A tyrosine on one of its strands marks the binding site of this target, an archaeal DUF5655 domain-containing protein. The site takes in that strand, a neighbouring loop and the face of a helix.

Target sequence: MSKSLNDIYDKLINALYLKYKHIIKRVTSQYRGNRIIKVRIIFLDNSFLDIFWSSSGKYSLHWERRHIDNTLYRYDNAPHWKDIPTFPKHFHNGSEDNVTISNLPDNPFEAIMQFLDFIAHMLMKK

The starting binder, a nanobody numbered sequentially along its chain: DVQLVESGGGLVHPGGSLRLSCAASGRTFRLKAMGWFRQAPGKDREFVAAINRIRPITYYADSVQGRFTISRDNDKNSVYLQMNSLKPEDTAVYYCAATDDDPRYPRPEDFHYWGRGTQVTVSS

Backbone model:
């Protein structure tokens, strides 16, 4: 059973408003017809999270900070890192070339909320 | 009830810019979102952009992402659509639309109030 951003969109937007509004400046949702193809969450520090999640199960959760402190954090499942034990799932931890295992759940909503918890923790530390 | 009046349409060359405005009047305090749809001759009305009045959320069709920017002025009960890098494919009648529901699905049936439209023509 594959879920996409469309399947969880209402739940995601409500969760952003109720749980994470204290770190969010703006949310932008991009559509092709009735299909949501990307959600961008812009945080108060002007970093942003780009969310792609297709019904085939392909995804990218990219937290962009290079314009702030030259770091990025991304979970994705593109099949480029065959030596990672969680292949094709992997995590770019602070830079493109620092690739580690991904412990994200397969459920899109749970995965996004887990990454948002990580982001919120990082933003509150400074 | 709610009345919507669009303005700012016109003729521009490809690559040009245009700013649409929509003023809402009447019982506007119930409105939760406002946005823009467009209809080219012979085509179905399609979503362009929307902005939520309650939550800081904007919505864009893929075809306009990065080129168009929706904004609001709650004091004037107005929304604006800044259209940059215009293409002939953007030629259409642009309709302001509003809803007193939370617009989770930016389709025409999700919006309850409509303006009369303003023509945008992009021609070389």
């Amino acid at each position: 059973m594959s879920k996409s951003l469309n399947d969880i969109y209402d739940k995601l937007i409500n969760a952003l408003y109720l749980k994470y509004k204290h770190i969010i400046k703006r949310v932008t949702s991009q559509y092709r017809g009735n299909r949501i193809i990307k959600v961008r969450i812009i945080f108060l520090d002007n970093s942003f999270l780009d969310i792609f999640w297709s019904s085939s199960g392909k995804y990218s959760l990219h937290w962009e900070r290079r314009h702030i402190d030259n770091t990025l954090y991304r979970y994705d499942n593109a099949p480029h890192w065959k030596d990672i034990p969680t292949f094709p799932k992997h995590f770019h931890n602070g830079s493109e070339d620092n690739v580690t295992i991904s412990n994200l759940p397969d459920n899109p909503f749970e995965a996004i909320m887990q990454f948002l918890d990580f982001i919120a923790h990082m933003l509150m530390k400074k | 009830d709610v009345q919507l009046v669009e303005s700012g349409g016109g003729l521009v060359h490809p690559g040009g810019s245009l700013r649409l405005s929509c003023a809402a009047s009447g019982r506007t305090f119930r409105l939760k979102a406002m946005g823009w749809f467009r209809q080219a001759p012979g085509k179905d009305r399609e979503f362009v952009a929307a902005i939520n009045r309650i939550r800081p959320i904007t919505y864009y069709a893929d075809s306009v992402q990065g080129r168009f920017t929706i904004s609001r002025d709650n004091d004037k009960n107005s929304v604006y659509l800044q259209m940059n890098s215009l293409k002939p494919e953007d030629t259409a009648v642009y309709y302001c639309a509003a809803t007193d529901d939370d617009p989770r699905y930016p389709r025409p049936e999700d919006f309850h109030y409509w303006g009369r439209g303003t023509q945008v023509t992009v021609s070389s």

All structures and changes in binding here are computed, and none has been checked by experiment. Each candidate is made from the best design so far, called the parent, and compared with it.

## Candidate 1: R107H

The binder's Arg107, in CDR3, rests against the target's loop residue Asn34. Is the R107H candidate worse at binding than the parent?

Yes, it is predicted to be far worse. No reliable binding pose emerges. Histidine is shorter and mostly uncharged, so arginine's reach or charge may matter.

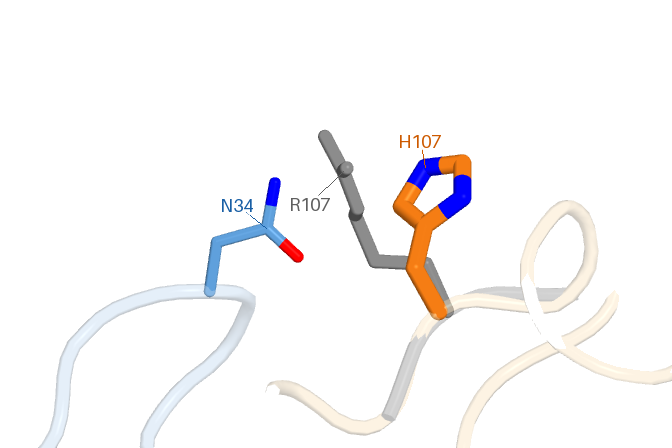
R107H, overlaid on the parent's pose near Asn34, with the old side chain gray, the new one orange and target residues blue. Throughout, dashed lines are the polar contacts of just the one model drawn; only those that persist from model to model count as bonds in the text.

## Candidate 2: K32Q, P56D, P106L

The binder's Lys32, in CDR1, has no lasting target contact. Its Pro56, in CDR2, pairs backbones with target Val27, and its Pro106, in CDR3, lies against target Tyr31. Would K32Q, P56D and P106L together be a step backward?

Yes, predicted binding worsens greatly, and the pose is uncertain. Replacing prolines could loosen both loops, but no single swap can be blamed.

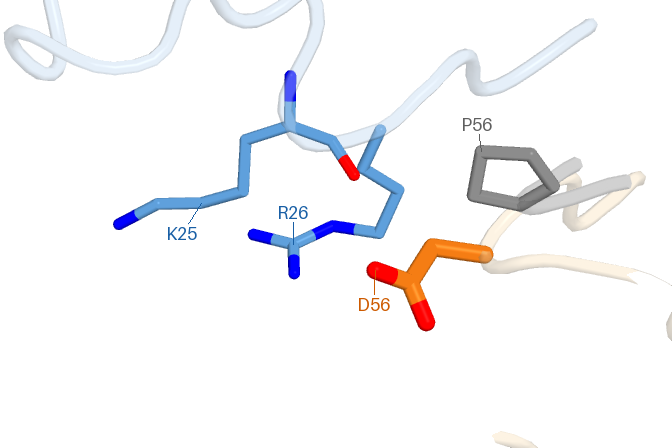
P56D, overlaid on the parent's pose near target Lys25 and Arg26.

## Candidate 3: R107L

Does R107L, putting leucine where arginine meets the target's Asn34, make a weaker binder?

Yes, a much weaker one in the prediction, with no dependable pose. Since histidine also fares poorly, this position seems to prefer a long, positive side chain.

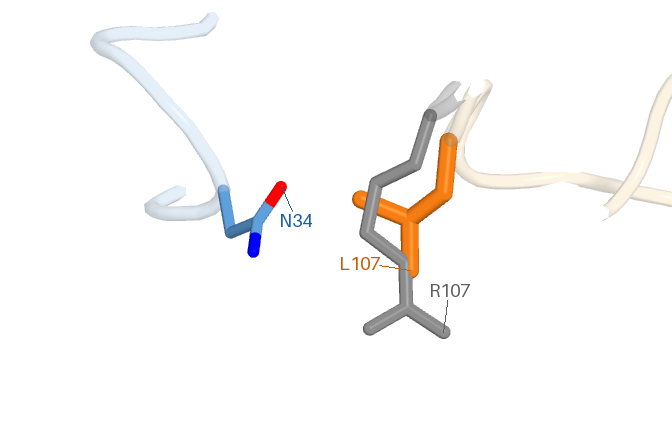
R107L, overlaid on the parent's pose near target Asn34.

## Candidate 4: Y105R

The binder's Tyr105, in CDR3, makes no consistent contact with the target. Does the Y105R candidate bind more tightly than the parent?

No, it is expected to bind less tightly, and its placement is unclear. Contacts do not explain this, though the ring may help shape the loop.

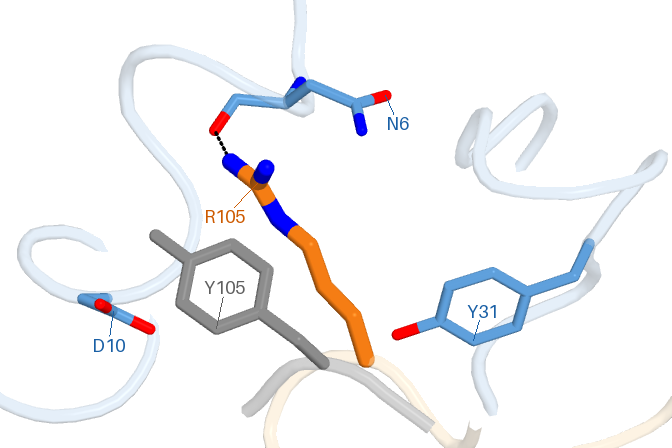
Y105R, with target Asn6, Asp10 and Tyr31.

## Candidate 5: I57V

The binder's Ile57, in CDR2, nestles against Ile13 on the target's helix and Val27 on its strand. Is I57V an upgrade?

No, it is a large predicted downgrade, without a trustworthy pose. Valine is one carbon shorter and may fall short of spanning helix and strand.

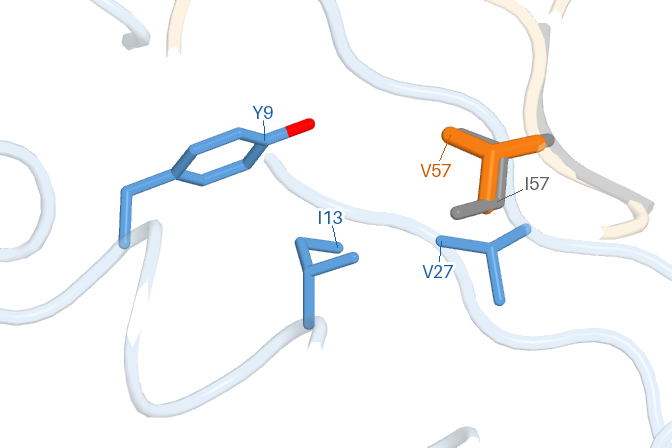
I57V, with target Tyr9, Ile13 and Val27.

## Candidate 6: P56Y, R104K, Y105N

Binder Pro56 pairs with target Val27, while binder Tyr105 has no regular partner. The binder's Arg104, in CDR3, forms a salt bridge with target Asp10 and a hydrogen bond from its backbone to target Tyr31. Is there any binding penalty from P56Y, R104K and Y105N together?

Yes, a penalty is predicted, and the pose is unresolved. Lysine keeps the charge but offers fewer hydrogen bonds than arginine, although either other swap could be responsible.

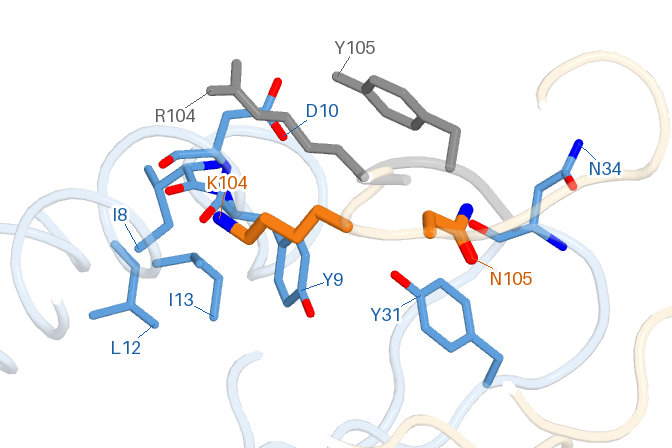
R104K and Y105N, overlaid on the parent's pose near target Tyr9, Asp10, Tyr31 and Asn34.

## Candidate 7: T58E

The binder's Thr58, in CDR2, pairs its backbone with target Val27 and Ser29 and hydrogen-bonds to target Thr28. Is the T58E candidate worse at binding than the parent?

No, it is predicted to be better, and becomes the parent. Glu58 keeps the backbone pairing, lies against Thr28 instead of hydrogen-bonding to it, and reaches the target's Arg26. That new salt bridge probably accounts for the gain.

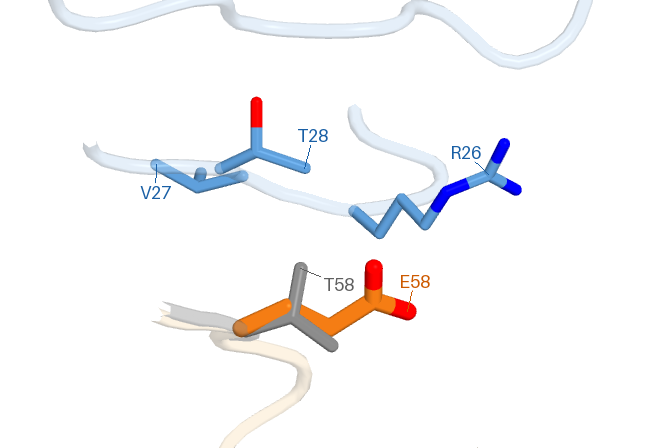
T58E, with target Arg26, Val27 and Thr28.

## Candidate 8: R104E

In this parent, binder Arg104 lies against target Asp10, and its backbone still bonds to target Tyr31. Would R104E be a step backward?

Yes, computed binding worsens sharply, and no convincing pose remains. Glutamate would put a negative charge beside Asp10, which likely repels it.

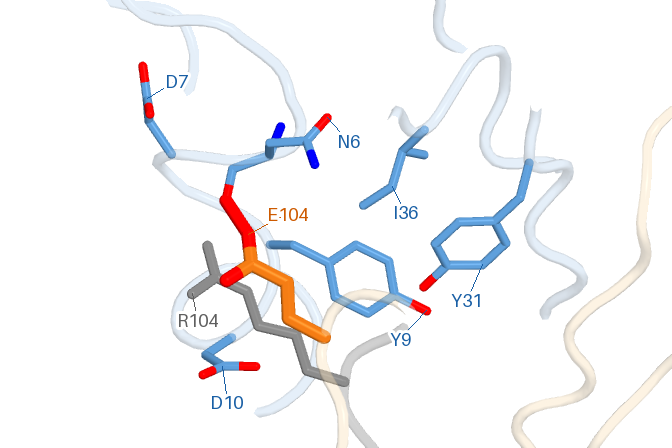
R104E, with target Asn6, Tyr9, Asp10 and Tyr31.

## Candidate 9: I57R

The binder's Ile57 now leans on the target's Ile13. Does I57R make a weaker binder?

Yes, it is modelled as far weaker and cannot be placed reliably. Arginine may be too large for the space between helix and strand.

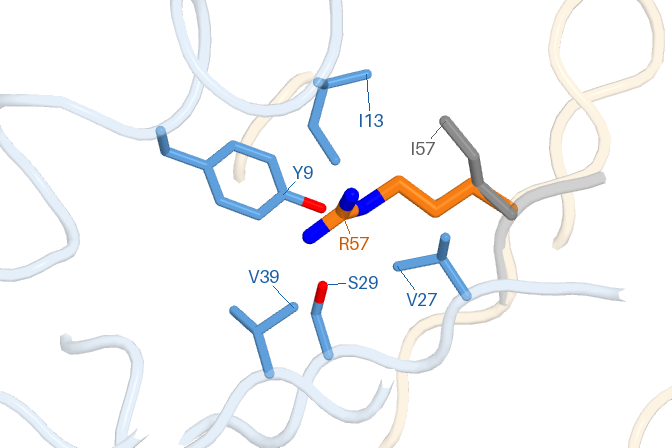
I57R, overlaid on the parent's pose near target Tyr9, Ile13 and Val27.

## Candidate 10: I57E

Does I57E, putting an acid where isoleucine touches the target's Ile13, give tighter binding than the parent?

Yes, tighter in the prediction, so the swap is carried forward. Glu57 only grazes target Ile13, Tyr17 and Val27, which hardly explains the gain. The benefit may lie elsewhere: binder Tyr105 gains a hydrogen bond to the backbone of target Asn6, and binder Arg107 regains contact with target Asn34.

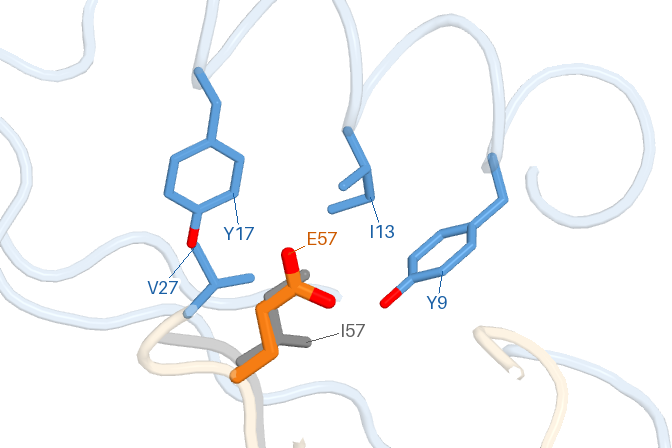
I57E, with target Ile13, Tyr17 and Val27.

## Candidate 11: R55L

The binder's Arg55, in CDR2, lies against Tyr17 on the target's helix. Is R55L an upgrade?

No, it is a steep predicted downgrade, with an uncertain pose. Leucine can suit an aromatic neighbour, so the trouble may be context: removing a positive charge could leave the binder's nearby Glu57 unbalanced.

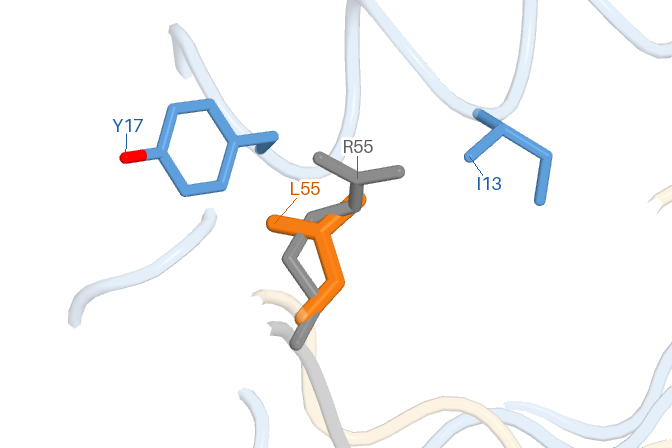
R55L, with target Ile13 and Tyr17.

## Candidate 12: R55L, E57I, P106I

Binder Arg55 contacts target Tyr17, Glu57 skims target Ile13, Tyr17 and Val27, and Pro106 sits against target Tyr31. Is there any penalty from combining R55L, E57I and P106I?

None; the prediction is a large bonus, and this candidate becomes the parent. Leu55 holds Tyr17, the restored Ile57 fits against Ile13, Tyr17 and Val27, and Ile106 touches both Tyr31 and target Asn34. Binder Arg104 gains a hydrogen bond to target Asn6, while Tyr105 loses its own and binder Asp62 leaves target Ile37.

Leu55 and Ile57 plausibly form a joint hydrophobic patch, which would explain why leucine fares poorly beside Glu57. The credit cannot be divided among the swaps, however.

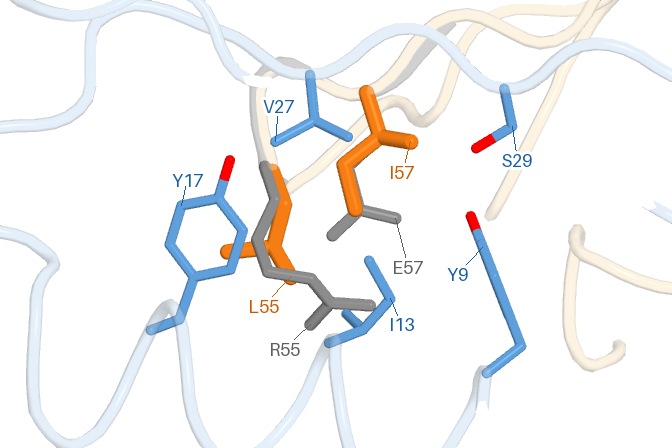
E57I and R55L, with target Ile13, Tyr17 and Val27.

## Candidate 13: I106A

The binder's Ile106 spans target Tyr31 and Asn34. Is the I106A candidate worse at binding than the parent?

Yes, far worse by prediction. Ala106 keeps Tyr31, but both it and binder Arg107 lose Asn34, and Asp62's renewed contact with target Ile37 does not compensate. Isoleucine's bulk seems to hold CDR3 against the target's loop.

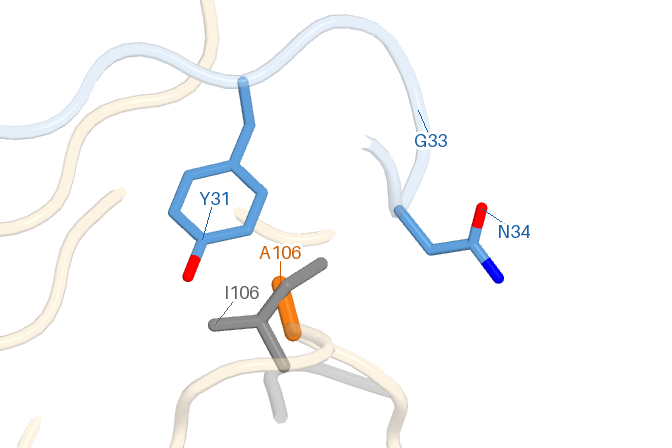
I106A, with target Tyr31, Gly33 and Asn34.

## Candidate 14: I57R

With Leu55 nearby, binder Ile57 contacts target Ile13, Tyr17 and Val27. Would I57R be a step backward in this setting?

Yes, predicted binding falls a long way. Arg57 keeps only Ile13. Binder Glu58 slips off target Thr28, and binder Arg104 loses a hydrogen bond to the backbone of target Asn6. Although the binder's Asp102 no longer sits near the like-charged target Asp10, the oversized side chain appears to unsettle the wider interface.

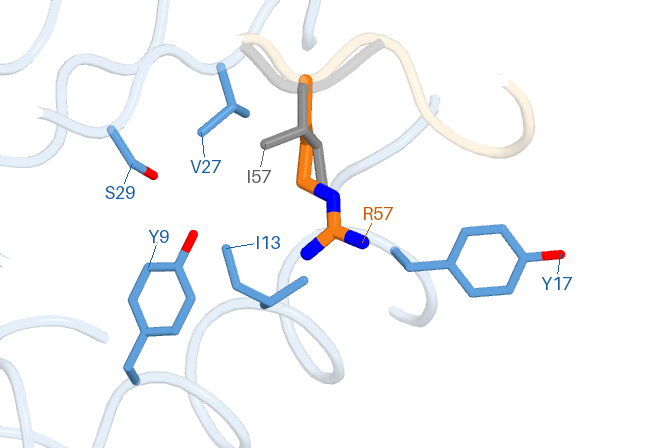
I57R, with target Ile13, Tyr17 and Val27.

## Candidate 15: P56D

The binder's Pro56 now touches target Tyr17 and Arg26 as well as pairing with Val27. Does P56D alone make a weaker binder?

Yes, it is expected to be much weaker, with no credible pose, despite the positive Arg26 nearby. Every candidate lacking this proline fares worse, suggesting that its rigid ring positions the backbone for pairing.

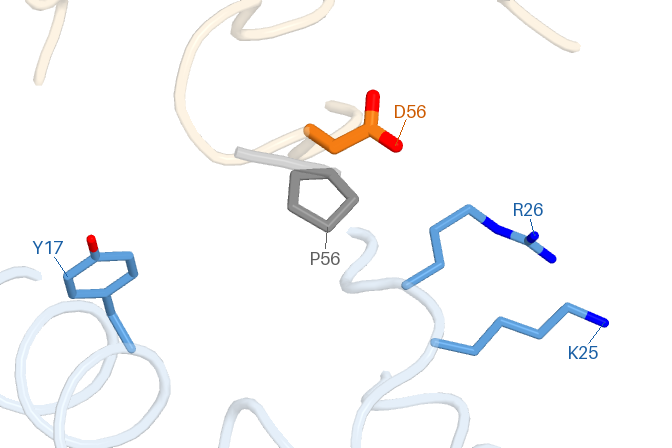
P56D, with target Tyr17, Lys25 and Arg26.

## Candidate 16: L55F

The binder's Leu55 rests on the target's Tyr17. Does the L55F candidate bind more tightly than the parent?

No, far less tightly in the model. Phe55 reaches target Leu16, Tyr17, Ile24 and Val27, and some contacts appear elsewhere, but binder Pro56 and Ile57 both lose Tyr17. The larger ring may displace its neighbours, so a broader set of contacts need not mean a better fit.

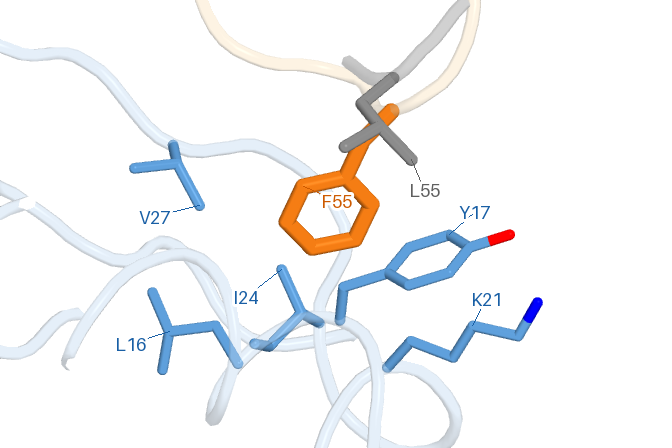
L55F, with target Leu16, Tyr17, Ile24 and Val27.

## What this target wants

The best design is candidate 12, which differs from the start by R55L, T58E and P106I. It is predicted to bind far better than the start, and its modelled interface is confident.

Final sequence: DVQLVESGGGLVHPGGSLRLSCAASGRTFRLKAMGWFRQAPGKDREFVAAINRILPIEYYADSVQGRFTISRDNDKNSVYLQMNSLKPEDTAVYYCAATDDDPRYIRPEDFHYWGRGTQVTVSS

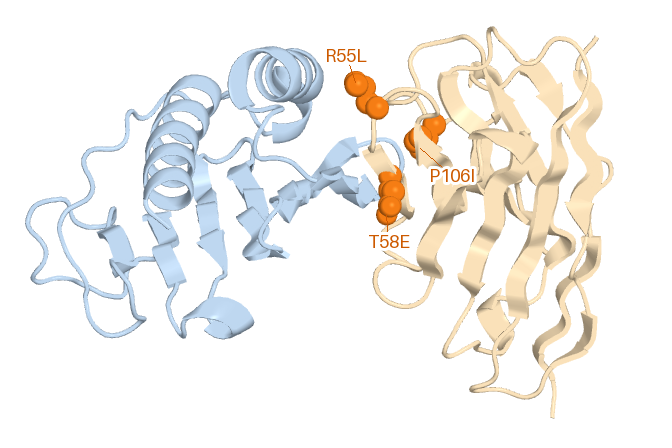
The final complex, with the target pale blue, the binder pale orange and the side chains that differ from the start as orange spheres.

The predictions favor a binder that runs alongside the target's strand, with the backbones of its Pro56, Glu58, Tyr60 and Asp62 bonding to target Val27, Ser29 and Tyr31. Glu58 and Asp62 add salt bridges to target Arg26 and Arg32, though Asp62 itself is never varied.

Over the target's Ile13, Tyr17 and Val27, they favor medium-sized hydrophobic side chains, Leu55 and Ile57, on either side of a rigid Pro56. In CDR3, they favor Arg104 facing target Asp10, a bulky Ile106 across target Tyr31 and Asn34, and Arg107 beside Asn34.

The choices they disfavor in the binder are phenylalanine at 55, valine or arginine at 57, an acid at 56 or 104, alanine at 106, and histidine or leucine at 107. Positions 55 and 57 are best chosen together: Glu57 helps in the model alongside Arg55, but pairs poorly with Leu55.